The binder covered a broad surface of its target, a JAB domain-containing protein from Acinetobacter: a largely hydrophobic face of strands, a neighbouring helix, and a stretch of chain near the C-terminus.

Target sequence: QGEKQEVFAVLCLDAELRKLHFKKLFFGSQHSCSVSINQTLRYVLQQQASQIVIAHNHPYGIAQPSPEDIYLTQQLKQACKLLEIHLIDHFIISPDSHFSFSEQQLLTHMKIKQSGLDKAQI

Starting binder, a 94-residue minibinder: MSKKEKKIKKNGKKYMAMAKEYMKKNGYINEEDINLEPDPEYDYLKVSKRRRRRIFRFFRRVIEIEQEGGEEAEELLEEALEELQEELLEELQQ

This is the structural model for those sequences.
Amino acid sequence: QGEKQEVFAVLCLDAELRKLHFKKLFFGSQHSCSVSINQTLRYVLQQQASQIVIAHNHPYGIAQPSPEDIYLTQQLKQACKLLEIHLIDHFIISPDSHFSFSEQQLLTHMKIKQSGLDKAQI
Amino acid sequence: MSKKEKKIKKNGKKYMAMAKEYMKKNGYINEEDINLEPDPEYDYLKVSKRRRRRIFRFFRRVIEIEQEGGEEAEELLEEALEELQEELLEELQQ
């Protein structure tokens, strides 16, 4: 088919920049591209990355993050921080525009009180 | 603070409020535990503006290749990655 898909991809960088690793990890439609943090981190760790950049596209829309994109990015940032991996940025790319999470100051750390930790899912 | 910086800060608060509401609505965290604050330890300057720009252009190229498709897509992707690799290594060598 000729319809364009959403693609979620990751670029992995090591500290010495000797070897870059890149992979398109997930493919989807406009509303159903599921991104697995677990599978993303498995790939990232297999490449021994110290820094990563993630990106995805909106093939038919504008480059604005959904609430789900923001939540996912914050969760991934938190996990990367625990693993001593720097999440450099999250780009959203559309035909006529783009969005950078870091430029929009959306790579903030969400502080969660520990009293609520056991109520979500462990 | 410039007009541009104020707008970015206002937009950032809007986007984080959207995410907070999404998390509450879907039961991911308790309402009392939601605290979306800037991370003072996040160092935007750890990676240069030049490096961010080079990486962005690489991803834009990846999307172009994906949308065109065809038998040459994997070769073009490999060439784009090699070009980025060279650019970043040159940057590292001062």
């Amino acid at each position: 088919q000729g319809e364009k898909q959403e693609v979620f991809a990751v670029l992995c960088l090591d500290a010495e920049l000797r070897k870059l690793h890149f992979k398109k990890l997930f493919f989807g439609s406009q509303h159903s591209c599921s991104v697995s943090i677990n599978q993303t981190l498995r790939y990232v760790l297999q490449q021994q990355a110290s820094q990563i950049v993630i990106a995805h596209n909106h093939p038919y829309g504008i480059a604005q993050p959904s609430p789900e994109d923001i939540y996912l990015t914050q969760q991934l940032k938190q996990a990367c921080k625990l693993l001593e991996i720097h999440l450099i940025d999250h780009f959203i790319i559309s035909p006529d525009s783009h969005f950078s999470f870091s430029e929009q100051q959306l790579l903030t750390h969400m502080k969660i009180k520990q009293s609520g930790l056991d109520k979500a899912q462990i | 603070m410039s007009k541009k910086e104020k707008k970015i800060k206002k937009n950032g608060k809007k986007y984080m409020a959207m995410a907070k509401e999404y998390m509450k609505k879907n039961g991911y965290i308790n309402e009392e535990d939601i605290n979306l604050e800037p991370d003072p330890e996040y160092d935007y300057l750890k990676v240069s503006k030049r490096r961010r720009r080079r990486i962005f252009r690489f991803f834009r190229r990846v999307i172009e290749i994906e949308q065109e498709g065809g038998e040459e897509a994997e070769e073009l992707l490999e060439e784009a990655l090699e070009e980025l690799q060279e650019e970043l290594l040159e940057e590292l060598q001062q």

The binder's first helix lay across the target's Pro67, Ile70 and Tyr71. A short strand and loop ran past the target's Lys111 and Lys77, and the second and third helices covered its Leu11, Leu20, Phe22 and Phe91. All structures and outcomes here were computed rather than measured, with each effect judged by comparing predicted interfaces. Every mutant was built on, and compared with, the baseline, meaning the best design up to that point.

The mutant G12A+Y44P+K46R was predicted to bind better than the starting design. Ala12, like the glycine before it, only grazed the target's Gln104 and Leu106, though alanine generally steadies a helix. In the binder's loop, Pro44 met the target's Thr108 where tyrosine had met Ser102, and Arg46 kept the lysine's contact with His86. Proline may have stiffened the loop, but no substitution could be credited alone. All three were carried into the new baseline.

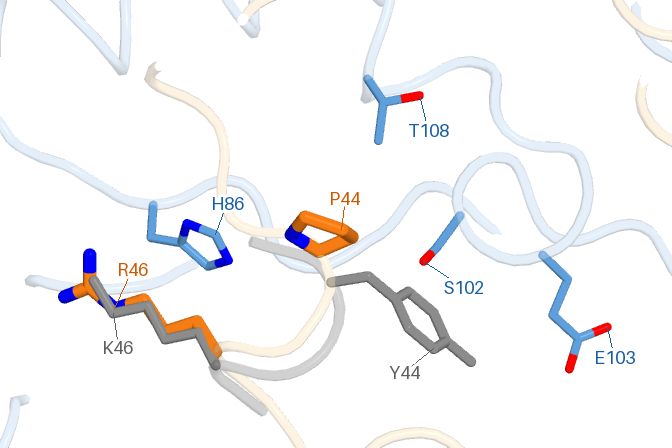
K46R and Y44P near the target's His86, Ser102 and Thr108, with old side chains gray, new ones orange and target residues blue. Only one of the repeated predictions is pictured each time, with dashes for its possible hydrogen bonds; a bond that most other predictions lack is treated as absent in the text.

With D33E+I55T+E66S, predicted binding was about the same. Glu33 lost a backbone hydrogen bond to the target's Lys113, but Thr55, branched like isoleucine, still rested against Leu11 and Val53. Ser66 replaced a salt bridge to the target's Lys24 with a hydrogen bond, suggesting that the charge pair was dispensable. The baseline stayed as it was.

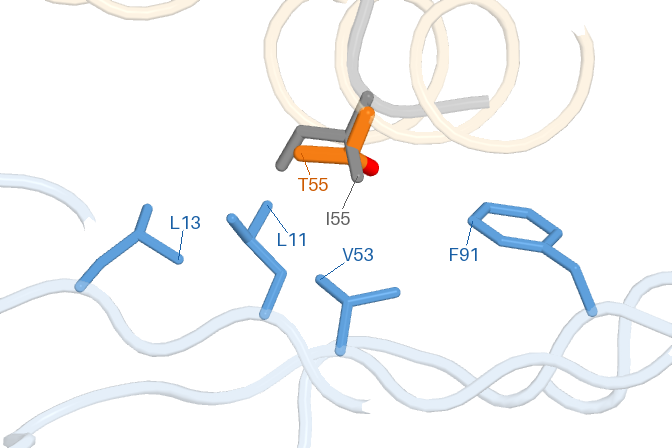
I55T beside the target's Leu11, Val53 and Phe91.

D39E+F58V was predicted to bind far worse. The binder's Asp39 had formed salt bridges with the target's Lys77 and Lys81 and a backbone hydrogen bond with Thr108. Glutamate kept the charge but none of these bonds, perhaps because it was too long, and the binder's Glu41 also lost Lys81. The small Val58 no longer reached the target's Phe22.

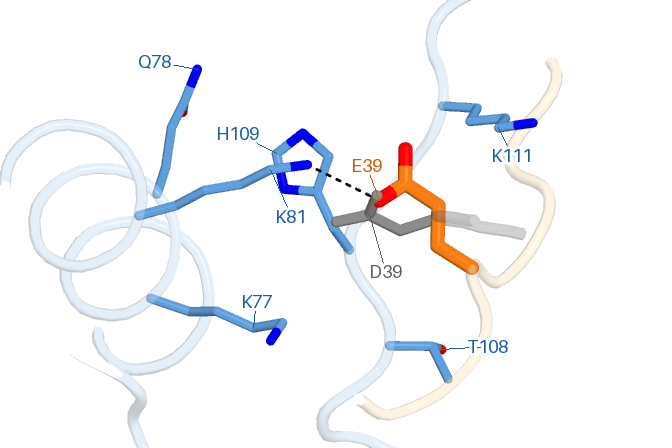
D39E with the target's Lys77, Lys81, Thr108 and His109.

Y28I+F59L gave a mutant predicted to bind worse. Ile28 still touched the target's Tyr71, so the clearer change was in the second helix. There Phe59 had spread over the target's Ala9, Leu11, Phe22, Val53, Ala55 and Phe91. Leucine picked up Ile93 but gave up Ala9, Leu11 and Val53, probably filling this hydrophobic patch less completely than a flat ring.

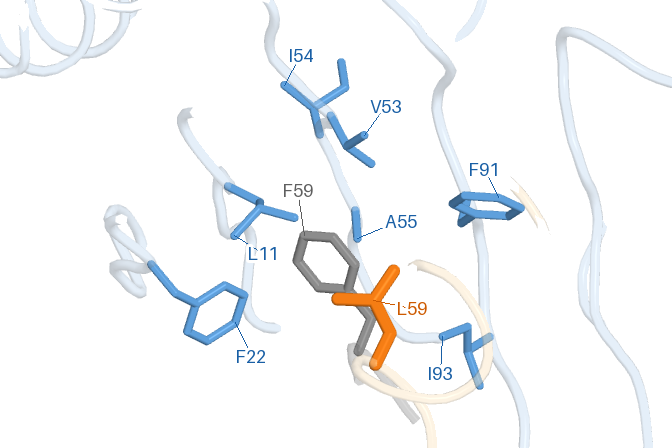
F59L among the target's Leu11, Phe22, Val53 and Phe91.

Predicted binding was also worse for N35W+F58L+F59V. Trp35 gained a contact with the target's Ile112, but Leu58 only brushed Phe22, and Val59 retained Phe22 alone. Shrinking two adjacent aromatic side chains likely left the target's strands poorly covered.

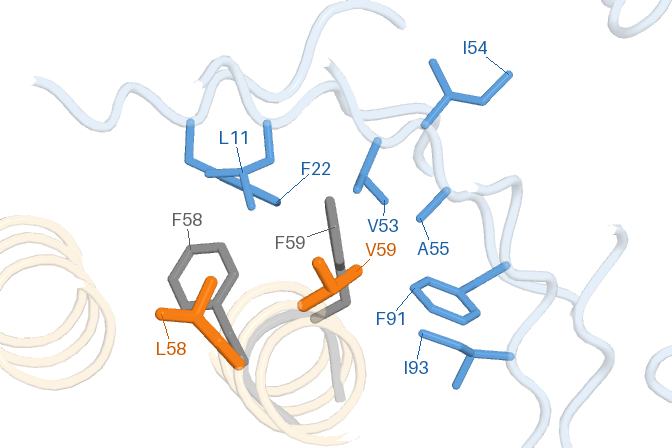
F59V and F58L facing the target's Leu11, Phe22 and Phe91.

Y15F+D39V+L81T was predicted to bind worse than the baseline. Phe15 preserved the tyrosine's contacts with the target's Pro65, Ile70, Phe99 and Leu106. Uncharged Val39, however, could not pair with the target's lysines, and the short, polar Thr81 largely withdrew from Leu20 and Phe22. These losses seemed the likelier causes.

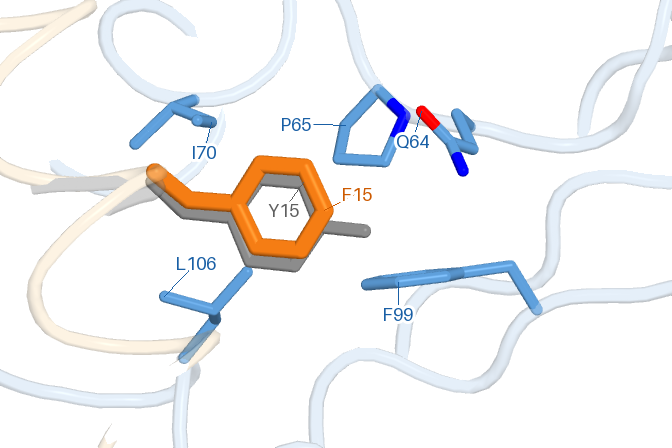
Y15F with the target's Pro65, Ile70, Phe99 and Leu106.

For Y22W+E66I, the prediction was better binding. Trp22 met the same target residues as the tyrosine, Pro67, Glu68 and Tyr71, but offered them a broader ring. Ile66 gave up the salt bridge to the target's Lys24 and lay against that residue and Val7, plausibly because a lysine's long carbon chain is itself a hydrophobic surface. Either substitution could have supplied the gain, and both entered the baseline.

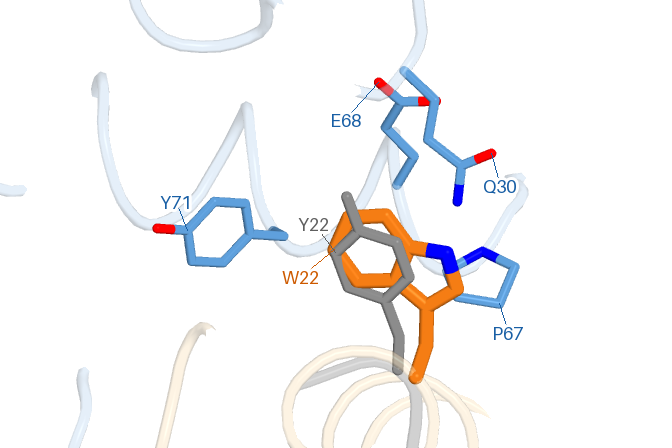
Y22W beside the target's Pro67, Glu68 and Tyr71.

L36Y+F59L+L81M was predicted to bind far worse, and the model could not place this mutant reliably. In the baseline, Leu36 had touched the target's Gln74 and Met110, Phe59 the hydrophobic strands, and Leu81 the target's Leu20 and Phe22. Disturbing these together may have been too much, but there were no trustworthy new contacts to interpret.

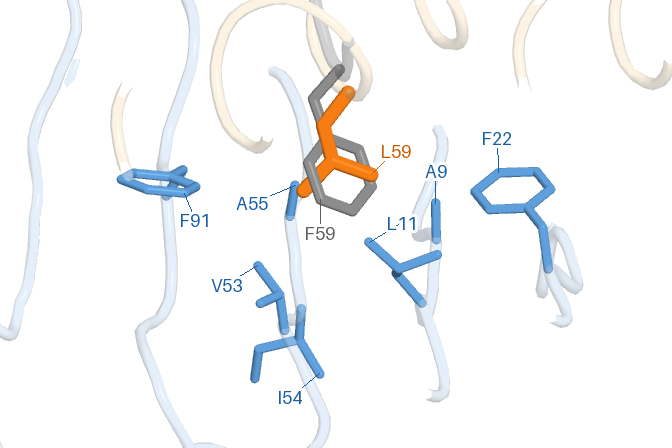
The site of F59L, with the target's Ala9, Leu11, Phe22 and Phe91.

A19S+Y42F+R60M led to far worse predicted binding. The binder's Tyr42 had hydrogen-bonded to the target's Ser102 and the backbone of Ile88. Phenylalanine, lacking the hydroxyl, lost both bonds and lay against Lys77 and Leu107. Ser19 added a hydrogen bond to the backbone of the target's Pro67, and Met60 settled against Ile93, so the missing hydroxyl was the leading suspect.

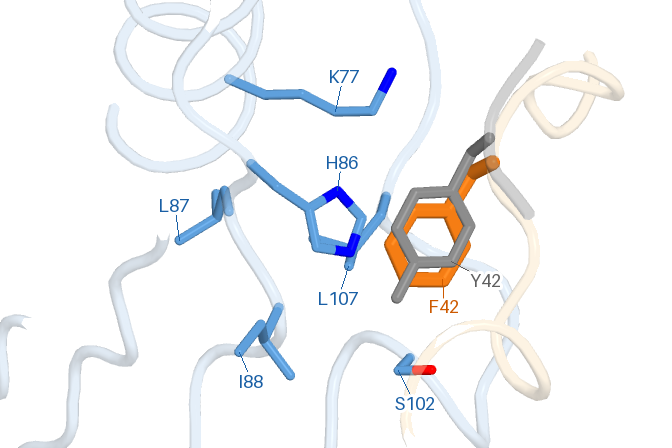
Y42F with the target's Lys77, Ile88, Ser102 and Leu107.

The mutant I8N+R51P+F56Q was predicted to bind worse. Asn8 stayed against the target's Gln104 and Gln105 and added a hydrogen bond to the backbone of Glu103. Gln56 kept Phe91 and His98 but lost Ile93, putting a polar group where a ring had covered hydrophobic target surface. Position 51 had little contact either way, although proline could have strained the binder's second helix.

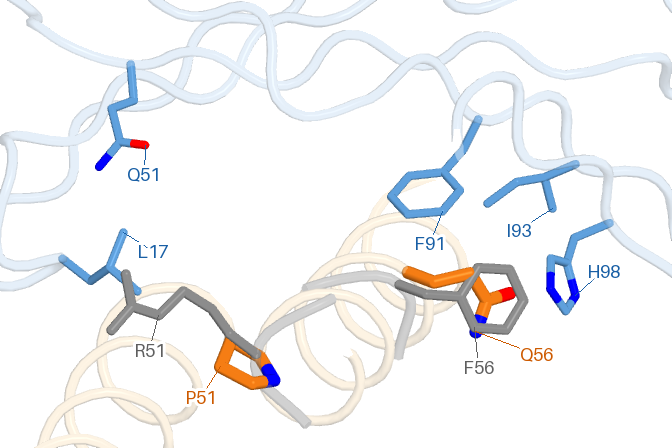
F56Q and R51P with the target's Leu17, Gln51, Phe91, Ile93 and His98.

D39A+Q85L was predicted to bind far worse. Ala39 lost the salt bridge to the target's Lys77 and a backbone hydrogen bond to Leu107, and the binder's Glu41 again parted from Lys81, as though the aspartate had organized the loop. Leu85 touched the target's Leu17 and Leu20 but sacrificed the glutamine's hydrogen bond to the backbone of Arg18.

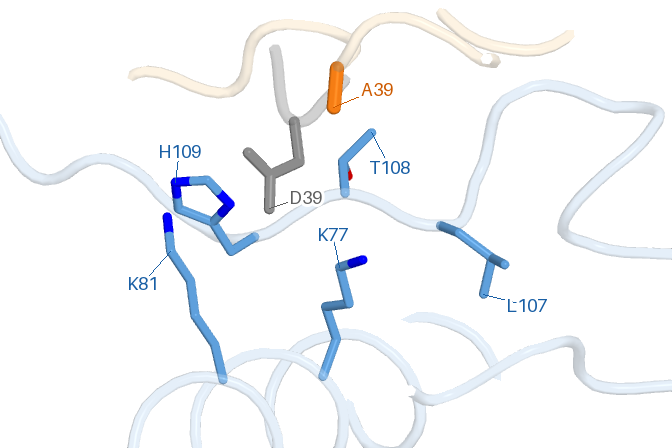
D39A near the target's Lys77, Lys81 and Leu107.

Far worse binding was predicted for Y15E+E37G, and the binder shifted on the target. Glu15 left the hydrophobic patch formed by the target's Pro65, Ile70, Phe99 and Leu106, where a charge would be costly to bury, and hydrogen-bonded to Ser36 and Asn38 instead. Flexible Gly37 lost the strand's backbone hydrogen bond to the target's His109.

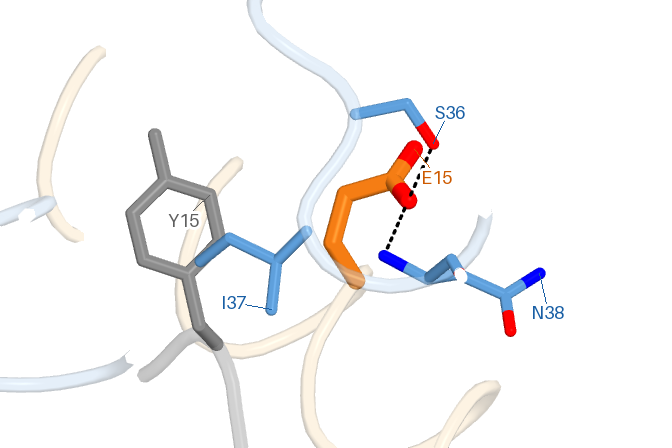
Y15E with the target's Ser36, Ile37 and Asn38, the old binder laid onto the new pose.

P38D+F56D likewise was predicted to bind far worse. Asp38 gained a hydrogen bond to the target's His109, which proline had only skimmed, but Asp56 lost Ile93 and His98 and kept just Phe91. As with glutamine earlier, a polar side chain seemed a poor replacement for this ring. The binder's strand also lost contact with the target's Met110.

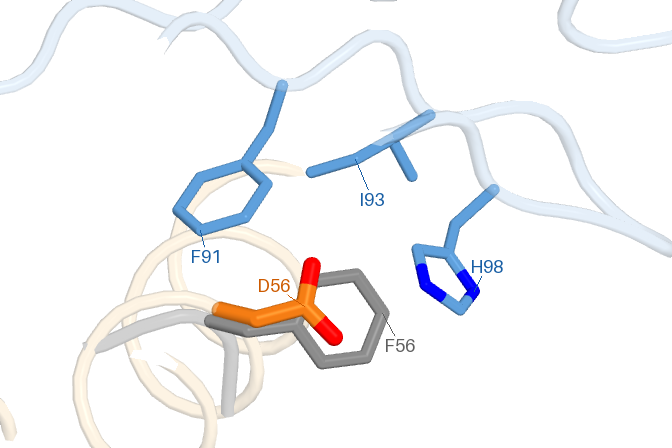
F56D facing the target's Phe91, Ile93 and His98.

With M18F+R52I+V62F, the binder was predicted to bind worse. Phe18 kept the target's Pro67, and Phe62 extended beyond Phe22 to Val7, Ala9 and Lys24. Ile52 touched the target's Ile88 and Phe91 but could not make the arginine's hydrogen bond to Ser102. That loss, or crowding by the new rings, may have outweighed the added hydrophobic contact.

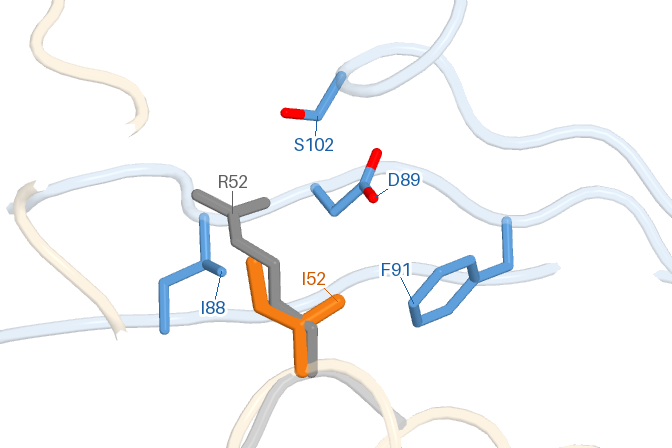
R52I among the target's Ile88, Asp89, Phe91 and Ser102.

Y15F+I34V+I66F was also predicted to bind worse. Phe15 again kept the tyrosine's partners, and Phe66 added the target's Phe22 to Val7 and Lys24. The shorter Val34 lost the target's Met110, and the binder's Glu37 lost its backbone bond to His109, so a loosened strand was one possible explanation.

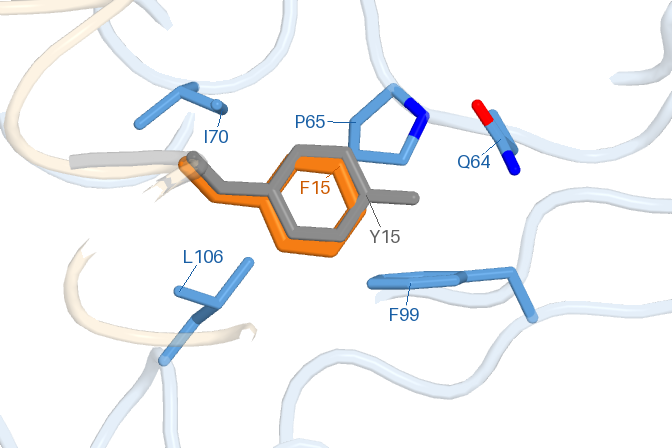
Y15F beside the target's Gln64, Pro65, Ile70, Phe99 and Leu106.

P38K+L92R was predicted to bind worse, in a shifted pose. Lys38 found no lasting partner, and Arg92 exchanged the leucine's hydrophobic contact with the target's Leu17 for a hydrogen bond to the backbone of Glu16. The binder's Ile8 moved from the target's Gln104 and Gln105 to Ser97. The local contacts did not explain that distant movement.

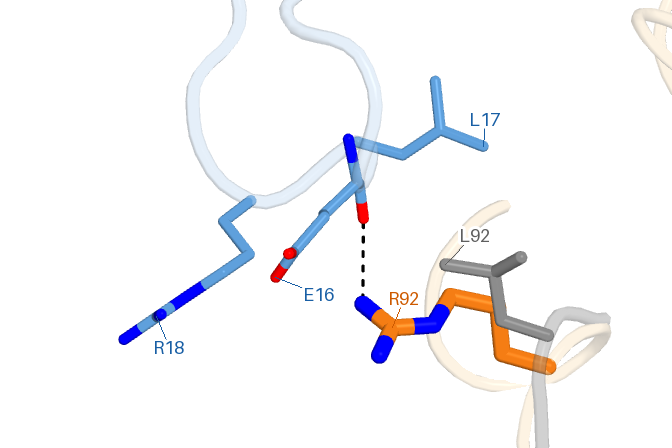
L92R with the target's Glu16, Leu17 and Arg18.

The prediction for I34P+E37D+Y42D was worse binding. Pro34 lost the target's Met110 and Asp37 lost the backbone bond to His109, consistent with proline and aspartate both being poor strand formers. Asp42 gained a salt bridge to the target's Lys77 but, like phenylalanine before it, lacked the tyrosine's hydrogen bonds to Ile88 and Ser102.

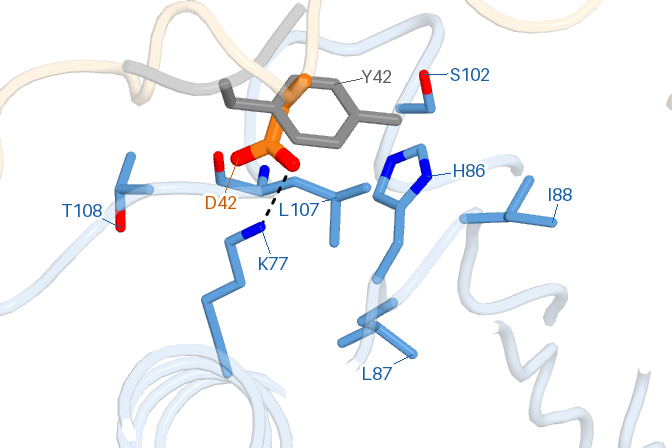
Y42D with the target's Lys77, Ile88, Ser102 and Leu107.

K9E+M16G was predicted to bind far worse, and the pose shifted. Gly16 lost the methionine's contact with the target's Thr108 and may have weakened the binder's first helix. That helix left the target's Gln104 and Gln105 for Asp96 and His98, where Glu9 formed a hydrogen bond with the histidine.

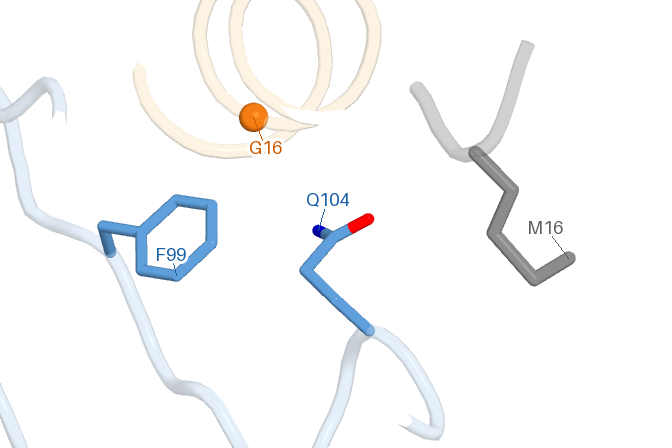
M16G near the target's Phe99 and Gln104, the old binder laid onto the new pose.

The best design overall therefore carried G12A+Y22W+Y44P+K46R+E66I. It was predicted to bind far better than the starting design, with a confidently modelled interface.

Final binder: MSKKEKKIKKNAKKYMAMAKEWMKKNGYINEEDINLEPDPEYDPLRVSKRRRRRIFRFFRRVIEIIQEGGEEAEELLEEALEELQEELLEELQQ

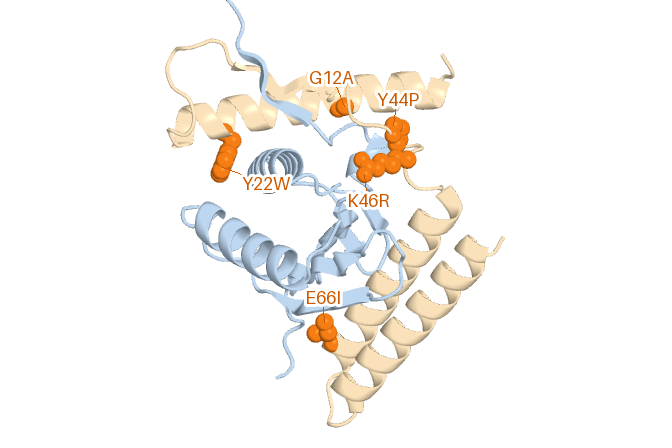
The final complex, with the target pale blue, the binder pale orange and side chains that differ from the start shown as orange spheres.

Because substitutions always came in groups, the preference at any one position remained an inference. The predictions favored aromatic cover for the target's hydrophobic surfaces: the binder's Phe59 over Leu11, Phe22, Val53 and Phe91, flanked by Phe56 and Phe58, and Tyr15 against Pro65, Ile70, Phe99 and Leu106. They also favored the pairing of Trp22, against the target's Pro67 and Tyr71, with Ile66, against Val7 and Lys24. The third helix's leucines covered the target's Leu17 and Leu20.

Between these patches, the predictions favored precise polar chemistry: the binder's short, acidic Asp39 at the target's Lys77, Glu41 at Lys81, the Tyr42 hydroxyl near Ile88 and Ser102, and a strand hydrogen-bonded along the target's backbone from His109 to Lys113. They disfavored smaller side chains at binder positions 58 and 59, polar or charged replacements for the rings at 15 and 56, even conservative changes at 39 and 42, and glycine or proline in place of residues that held the first helix or the strand against the target.